# Designing an antibody Fv against a DUF2218 domain-containing protein from Hyphomicrobiales

Target (residues unprefixed): MPVSEARIQSEYAQRYVGQLCKHFQHKLPVEYRAGTPTATGHITFEFGSCDLVGEDEILTMRAVAETEDDLRRLEDVLARHLERFAFRDNPPIVWADAA

Starting Fv (heavy chain H: and light chain L:, each numbered sequentially): VH: EVQLQQSGAELVKPGASVKLSCTASGFTFTSNDMHWVKQRPEQGLEWIGRIDLNSGTTKYDPKFQGKATITADTSSNTAYLQLSSLTSEDTAVYYCARKFSMRYWGQGTTLTVSS VL: DIVLTQSQKFMSTSVGDRVSVTCKASQNIQVLLAWYQQKPGQSPKALIYSAYIRHSGVPDRFTGSGSGTDFTLTISNVQSEDLAEYFCQQAYDYPFTFGGGTKLEIK

This is the structural model for those sequences.
Amino acid sequence: MPVSEARIQSEYAQRYVGQLCKHFQHKLPVEYRAGTPTATGHITFEFGSCDLVGEDEILTMRAVAETEDDLRRLEDVLARHLERFAFRDNPPIVWADAA
Amino acid sequence: EVQLQQSGAELVKPGASVKLSCTASGFTFTSNDMHWVKQRPEQGLEWIGRIDLNSGTTKYDPKFQGKATITADTSSNTAYLQLSSLTSEDTAVYYCARKFSMRYWGQGTTLTVSS
Amino acid sequence: DIVLTQSQKFMSTSVGDRVSVTCKASQNIQVLLAWYQQKPGQSPKALIYSAYIRHSGVPDRFTGSGSGTDFTLTISNVQSEDLAEYFCQQAYDYPFTFGGGTKLEIK
């Protein structure tokens, strides 16, 4: 299955995990564990899923989908939502296919 | 404003040990990483390791395992770098730096190892 | 270990010029690259993190660019106080590593 990962440096990493999870929890299955130093989340989409980890000052988003097209769609959905929440530091979001 | 105050210069003999300190002040809102960095004129900047002030966990560059020990005293907002079995290769300026991104740096401590 | 290479050890320029300091990583580090300035006799000062993001208080004339393996720090309208050594540093994986530095001289 195609996999992609973005590692984003932000002092708000744990906060962003919570914001993403809380945004989707009313529409999709979400597992969210708040905390410091580590926050975690898992969001299940109809076309894939995403694991979220905020630890240290790194937010890791790991997207999984059955097709490359679905993976690119999932990357776009996650990035657009994070960009809306990340107005404080506006971190760059760059995806790399996981090997 | 966050400030990192490091201990004074050290002149020590080969084979000895030394313990350098770095005290944070200004505010202590969120505890974060404290890093140690070695600088020699010909070798540039070398990351030694860091301690997570919340959990007490450490990470080291393998080159410094056995040489360096990083500890902290959270009650005094102080991190320590202990260097053992000193040689002339340990002569350097040692910096502490705070935050994952090494946003704030101390003034540096000069260590001279001389026979 | 991730090796960072700054191919130019020395650069010379004049006030008002535009200069670029390069940094090449031995592997893809996405955008997890920082830049530091060290003036003679001083400790390093953080300029940029995540390849692009200036720390607060850093003048606009310092800009970062690049992703993957090739990164650039650009200084526009160089000022006399920019006389310094510039280092890149990767925050992608432990151990953190620095580039060898680029010394900028101002005529």

All structures and outcomes here are computed predictions, not measurements.

## Candidate 1

Q: Framework residue L:Tyr49 rests against target Gln9. What follows from changing tyrosine 49 to asparagine?

A: The modelled interaction gets weaker, with no reliable pose. Asparagine may be too short to replace the ring.

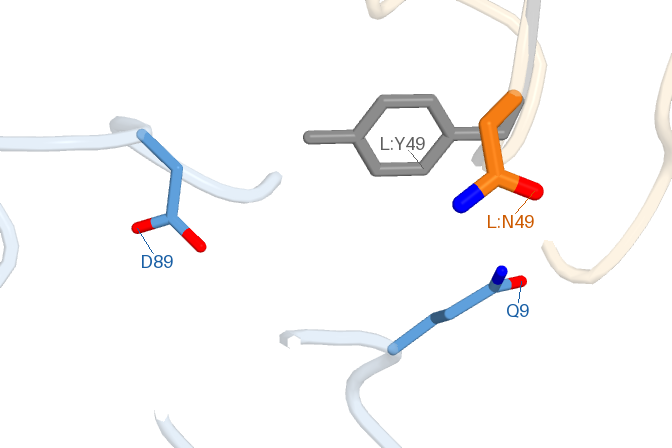
L:tyrosine 49 to asparagine, overlaid on the earlier pose near Gln9 and Asp89, with the old side chain gray, the new orange and target residues blue. Each close-up shows one of several predicted models, with close polar atoms joined by dashes; the text goes by what most predictions agree on, which may be fewer bonds.

## Candidate 2

Q: H:Asp52 in CDR-H2 grazes Pro37, while H:Phe100 in CDR-H3 packs against Gln9, Asp56, Glu57 and Ile58. What about aspartate 52 to asparagine with phenylalanine 100 to proline?

A: The modelled interaction weakens, and the binder's placement becomes uncertain. Proline may distort the loop, though neither change is tested alone.

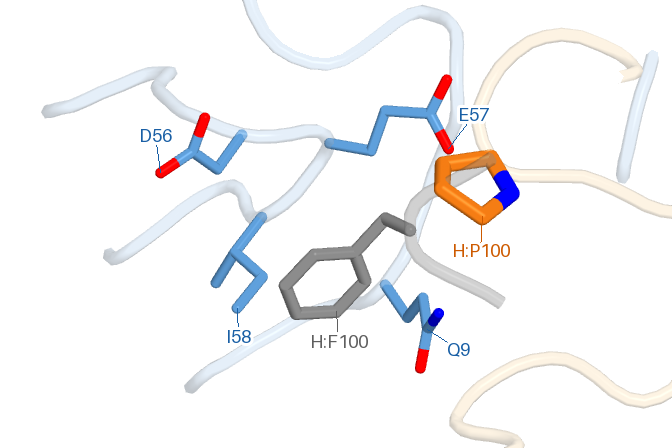
H:phenylalanine 100 to proline, near Gln9, Asp56, Glu57 and Ile58.

## Candidate 3

Q: H:Lys99 in CDR-H3 brushes Glu11 and Glu57, and L:Tyr49 meets Gln9. How does lysine 99 to arginine fare with tyrosine 49 to phenylalanine?

A: The modelled interaction is weaker, without a dependable pose. The missing tyrosine hydroxyl may matter, but the pairing obscures the cause.

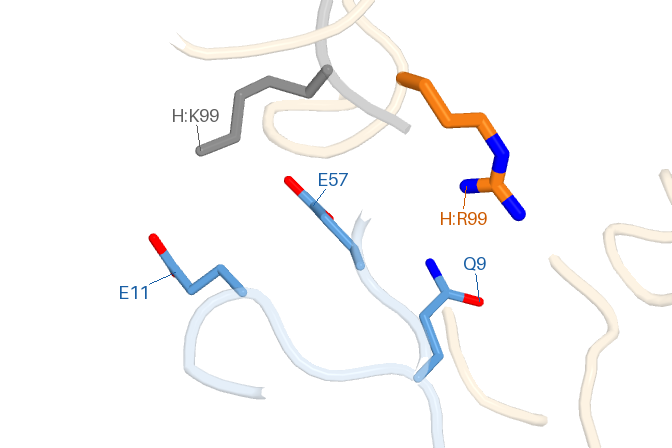
H:lysine 99 to arginine, overlaid on the earlier pose near Glu11 and Glu57.

## Candidate 4

Q: L:Ser50 in CDR-L2 lies against Pro92. What does serine 50 to arginine do?

A: It weakens the modelled interaction, leaving no convincing pose. Arginine is probably too bulky here.

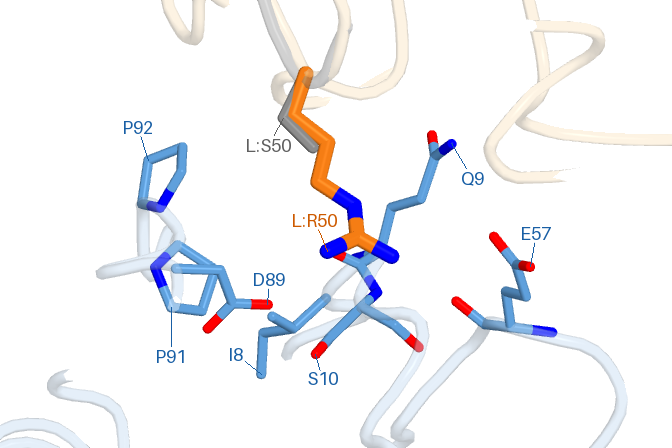
L:serine 50 to arginine, overlaid on the earlier pose near Asp89, Pro91 and Pro92.

## Candidate 5

Q: H:Asp33 in CDR-H1 makes no lasting target contact. What comes of aspartate 33 to leucine?

A: The modelled interaction gets stronger, making this the current lead. H:Leu33 packs against Asp56, H:Ser31 hydrogen-bonds to Glu57, and L:Gln30 reaches Val94. Removing a negative charge beside an acidic target loop probably helps.

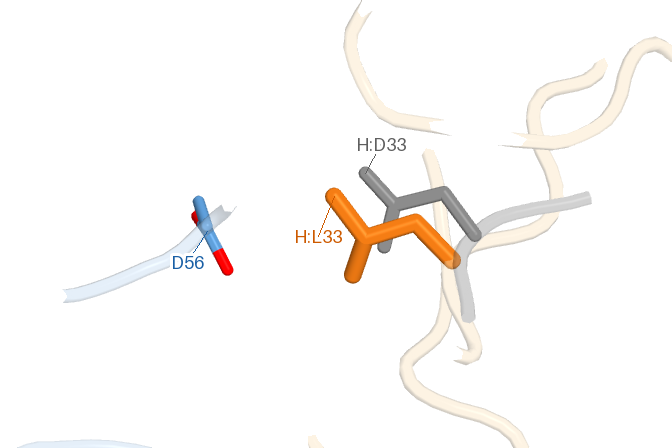
H:aspartate 33 to leucine, near Asp56.

## Candidate 6

Q: In CDR-L1, L:Gln30 hydrogen-bonds to the backbone of Glu5 and Arg7, and L:Leu32 packs against Arg7, Gln9 and Ile58. What about glutamine 30 to leucine with leucine 32 to glutamate?

A: The modelled interaction becomes much weaker, and no clear pose emerges. Leucine's side chain cannot hydrogen-bond to the strand, and glutamate may bury a charge. Either could be responsible.

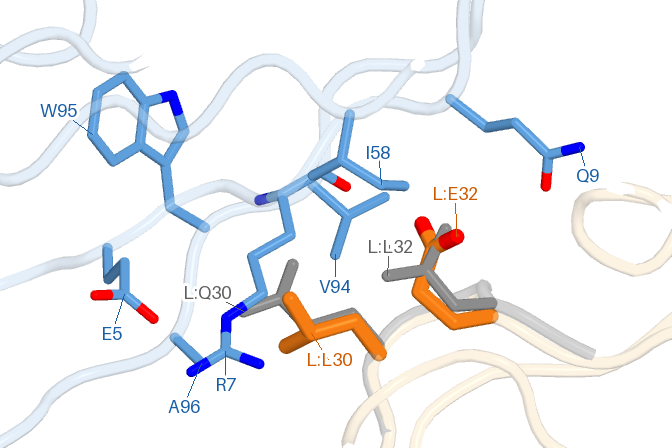
L:glutamine 30 to leucine and L:leucine 32 to glutamate, overlaid on the earlier pose near Glu5, Arg7 and Ile58.

## Candidate 7

Q: L:Leu32 covers Arg7, Gln9 and Ile58, and L:Ile53 in CDR-L2 touches Pro92. What follows from leucine 32 to tyrosine with isoleucine 53 to phenylalanine?

A: A far weaker modelled interaction results, with the docking unresolved. One or both rings may crowd the site.

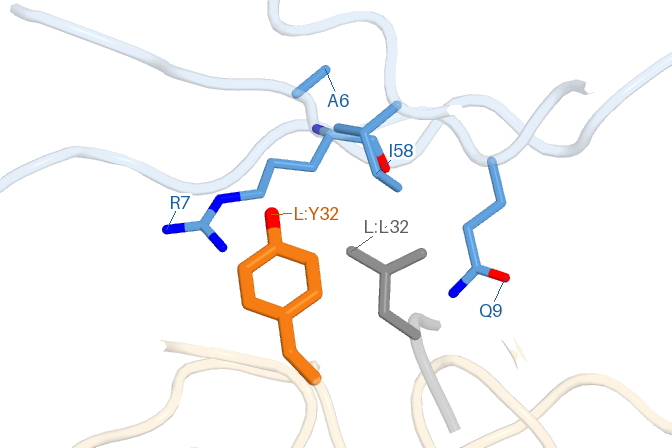
L:leucine 32 to tyrosine, near Arg7, Gln9 and Ile58.

## Candidate 8

Q: H:Asp52 skims Pro37, and H:Phe100 contacts Gln9 and Asp56 through Ile58. How does aspartate 52 to asparagine fare with phenylalanine 100 to leucine?

A: The modelled interaction strengthens, and both changes join the current lead. H:Leu100 packs against Gln9, Glu57 and Ile58, adding a backbone hydrogen bond to Glu57. H:Asn52 grazes Pro37 and Asp56. Better loop fit or reduced charge repulsion could explain the gain.

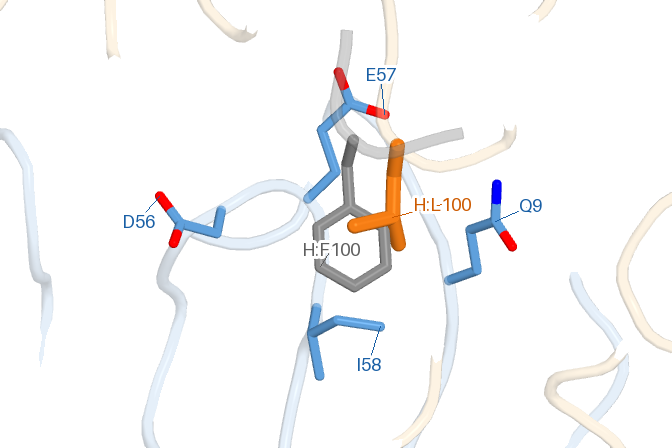
H:phenylalanine 100 to leucine, near Gln9, Glu57 and Ile58.

## Candidate 9

Q: L:Tyr92 in CDR-L3 packs against Arg7 and makes a backbone hydrogen bond to it. What does tyrosine 92 to leucine do?

A: The modelled interaction gets weaker. The hydrogen bond survives but the packing goes, suggesting that a flat ring suits arginine better.

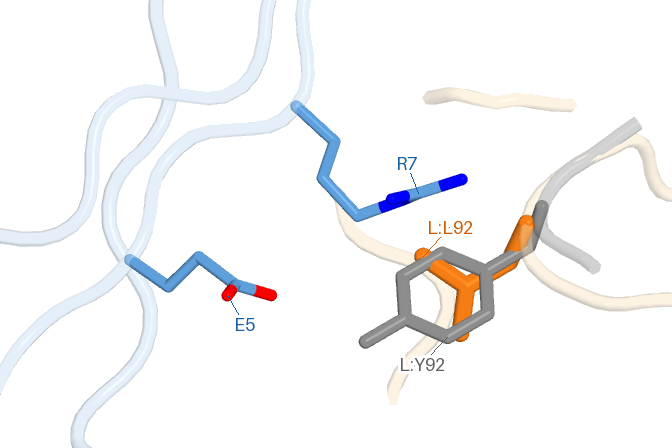
L:tyrosine 92 to leucine, near Glu5 and Arg7.

## Candidate 10

Q: H:Ser31 in CDR-H1 hydrogen-bonds to Glu57, and H:Lys99 now forms a salt bridge with Glu11. What about serine 31 to asparagine with lysine 99 to arginine?

A: The modelled interaction gets much stronger, and this becomes the current lead. H:Asn31 hydrogen-bonds to the helical Gln14, while H:Arg99 keeps the salt bridge. H:Leu100 shifts its packing from Gln9 and Glu57 to Ser10 and Glu11, and H:Ser101 gains a backbone hydrogen bond to Glu57. The pair seems to reseat CDR-H3 favorably.

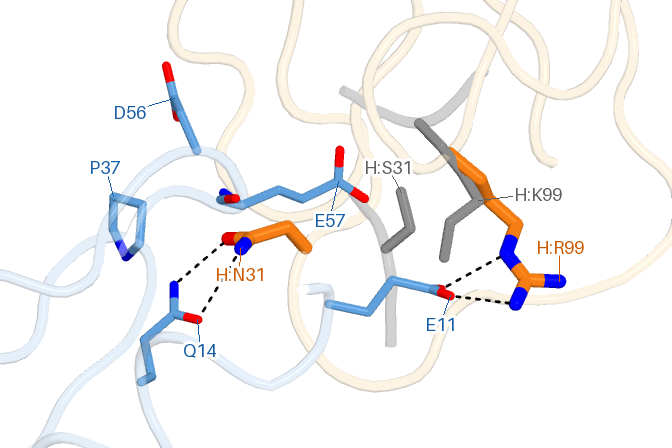
H:serine 31 to asparagine and H:lysine 99 to arginine near Glu11, Gln14 and Glu57, with the old binder overlaid on the new pose.

## Candidate 11

Q: H:Ser55 in CDR-H2 has no consistent target partner. What comes of serine 55 to tyrosine?

A: The modelled interaction weakens sharply. H:Tyr55 hydrogen-bonds to Thr36 and packs against Thr36 and Pro37, but H:Leu100 leaves Ser10 and Glu11, and H:Ser101 loses a hydrogen bond to Gln9. The new contacts apparently displace better ones.

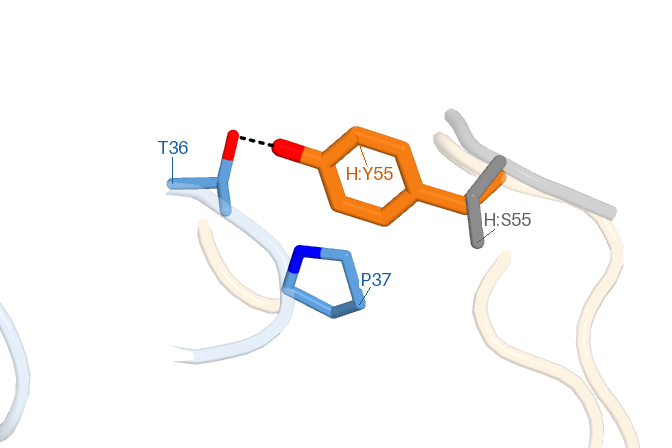
H:serine 55 to tyrosine, near Thr36 and Pro37.

## Candidate 12

Q: H:Asn31 bonds to Gln14, and L:Asp93 in CDR-L3 brushes Arg7. What follows from asparagine 31 to serine with aspartate 93 to asparagine?

A: The modelled interaction is far weaker. L:Asn93 hydrogen-bonds to Arg7, but H:Ser31 bonds to Glu57 instead of Gln14, and H:Leu100 slips off Ser10 and Glu11. Serine may be too short, though losing a negative charge near Arg7 could also hurt.

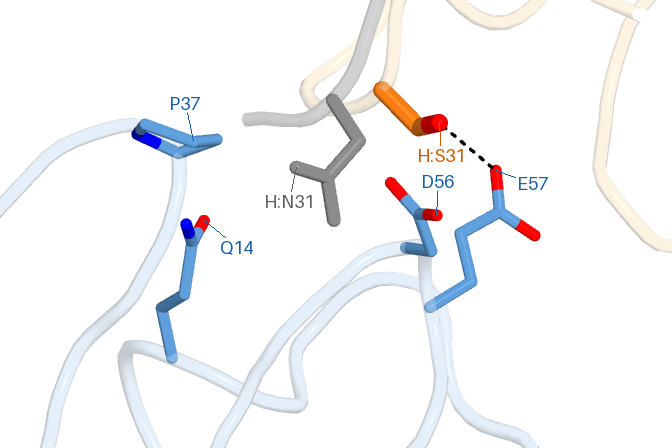
H:asparagine 31 to serine, near Gln14 and Glu57.

## Candidate 13

Q: H:Leu100 packs against Ser10 and Glu11, its backbone bonding to Glu57, while L:Ile53 touches Pro92. What about leucine 100 to proline with isoleucine 53 to valine?

A: This greatly weakens the modelled interaction. L:Val53 still meets Pro92, whereas H:Pro100 only grazes Glu57. Proline, lacking a backbone NH, is the likelier cause.

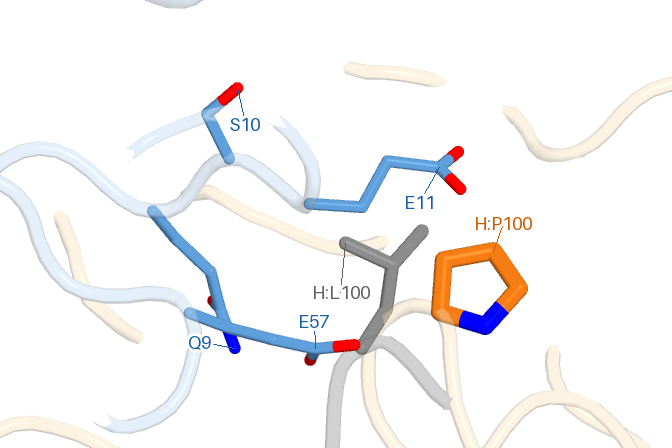
H:leucine 100 to proline, near Ser10, Glu11 and Glu57.

## Candidate 14

Q: H:Asn54 in CDR-H2 has no stable target contact, and L:Tyr52 in CDR-L2 rests on Pro92. How does asparagine 54 to aspartate fare with tyrosine 52 to asparagine?

A: The modelled interaction gets much weaker. H:Asp54 finds no partner, L:Asn52 scarcely reaches Pro92, and H:Asn31 loses Gln14. Lost ring packing or added negative charge may be responsible.

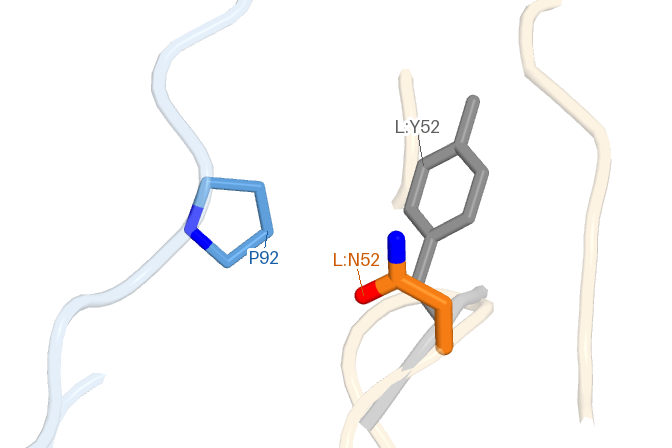
L:tyrosine 52 to asparagine, near Pro92.

## Candidate 15

Q: In CDR-L3, L:Tyr92 lies against Arg7, and L:Tyr94 packs against and hydrogen-bonds to Asp56. What about tyrosine 92 to tryptophan with tyrosine 94 to glutamate?

A: The result is a far weaker modelled interaction. L:Trp92 preserves the Arg7 contacts, but L:Glu94 loses Asp56. Repulsion between the two acids is a plausible explanation.

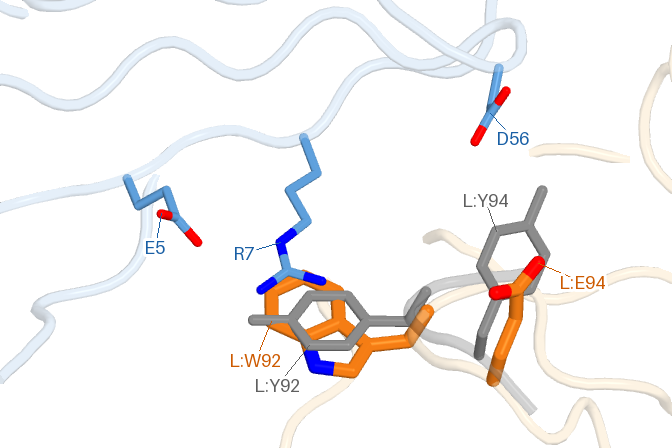
L:tyrosine 92 to tryptophan and L:tyrosine 94 to glutamate, near Arg7 and Asp56.

## Candidate 16

Q: H:Phe29 in CDR-H1 skims Glu11 and Tyr12, and L:Tyr92 contacts Arg7. What comes of phenylalanine 29 to valine with tyrosine 92 to arginine?

A: The modelled interaction weakens greatly. L:Arg92 gains a salt bridge with Glu5 but puts positive charge beside Arg7. H:Val29 makes no lasting contact, and H:Asn31 loses Gln14. Repulsion, a reshaped CDR-H1 or both may contribute.

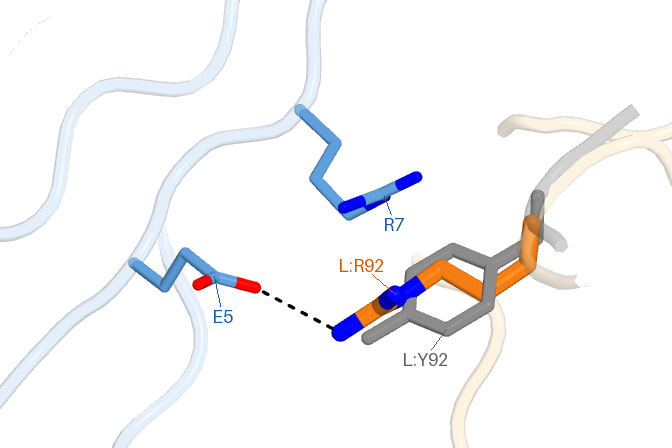
L:tyrosine 92 to arginine, near Glu5 and Arg7.

## Candidate 17

Q: L:Tyr52 packs against Pro92. What does tyrosine 52 to phenylalanine do?

A: The modelled interaction is essentially unchanged, so the current lead stays. L:Phe52 keeps the packing, suggesting that the hydroxyl is dispensable.

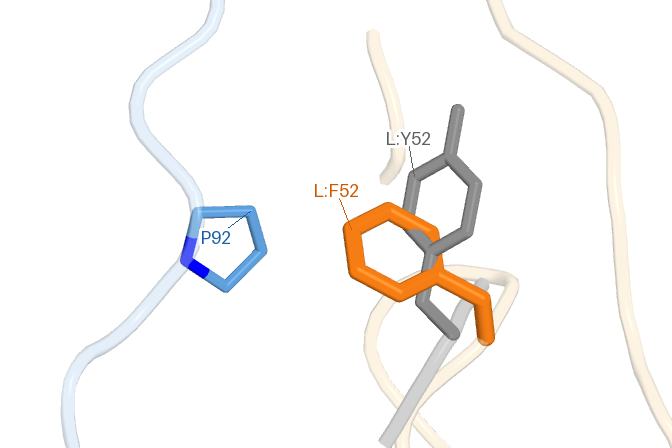
L:tyrosine 52 to phenylalanine, near Pro92.

## Candidate 18

Q: H:Asn31 bonds to Gln14, and H:Arg99 pairs with Glu11. What follows from asparagine 31 to leucine with arginine 99 to glutamate?

A: The modelled interaction becomes far weaker. H:Leu31 packs against Glu11 and Glu57 without the Gln14 bond, and H:Glu99 loses the salt bridge. Both probably suit this polar, acidic patch poorly.

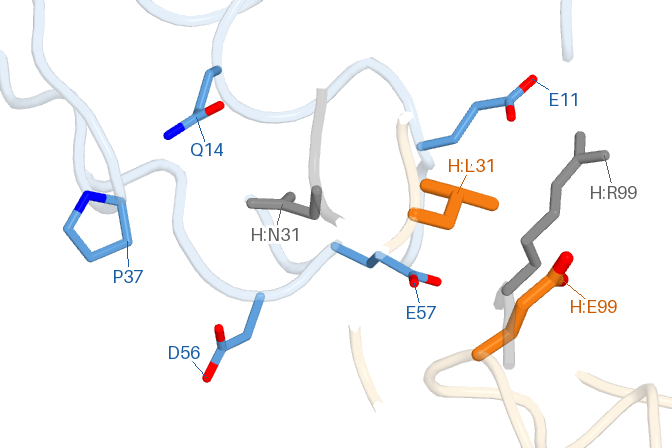
H:asparagine 31 to leucine and H:arginine 99 to glutamate, near Glu11, Gln14 and Glu57.

## The final design and what the target wants

Candidate 10 is best overall, carrying H:Asn31, H:Leu33, H:Asn52, H:Arg99 and H:Leu100. Its modelled interaction is much stronger than the starting design's, and the interface is predicted with moderate confidence.

Final sequence: VH: EVQLQQSGAELVKPGASVKLSCTASGFTFTNNLMHWVKQRPEQGLEWIGRINLNSGTTKYDPKFQGKATITADTSSNTAYLQLSSLTSEDTAVYYCARRLSMRYWGQGTTLTVSS VL: DIVLTQSQKFMSTSVGDRVSVTCKASQNIQVLLAWYQQKPGQSPKALIYSAYIRHSGVPDRFTGSGSGTDFTLTISNVQSEDLAEYFCQQAYDYPFTFGGGTKLEIK

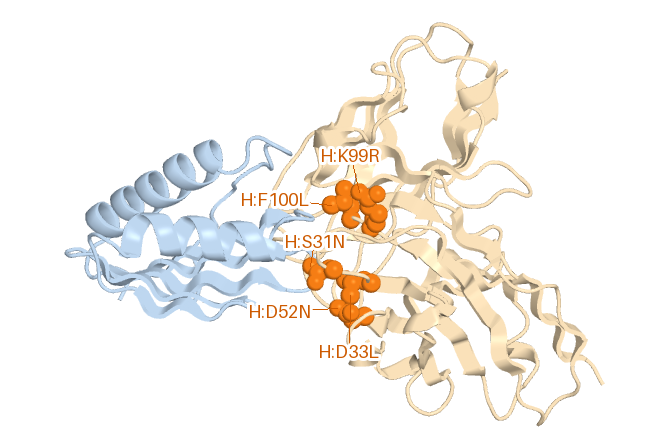
The final complex, with the target pale blue, the binder pale orange and changed side chains as orange spheres.

Around the target's acidic loops, the predictions favor positive or neutral partners: H:Arg99 at Glu11, and H:Arg50, H:Leu33 and L:Tyr94 at Asp56. They also favor H:Asn31 reaching Gln14, and H:Leu100 against Ser10 and Glu11, with the CDR-H3 backbone bonding to Glu57.

Along the target's first strand, they favor keeping L:Gln30 for backbone hydrogen bonds, L:Leu32 for snug packing, L:Tyr92 against Arg7 and L:Tyr49 against Gln9. Beside Pro92, small L:Ser50 and an aromatic ring at L:52 suit the models.

The predictions discourage acids facing Glu11 or Asp56, proline at H:100, and bulk at L:50 or H:55, although evidence from paired changes is less certain. Extra contacts appear to be a poor trade when they pull CDR-H3 out of place.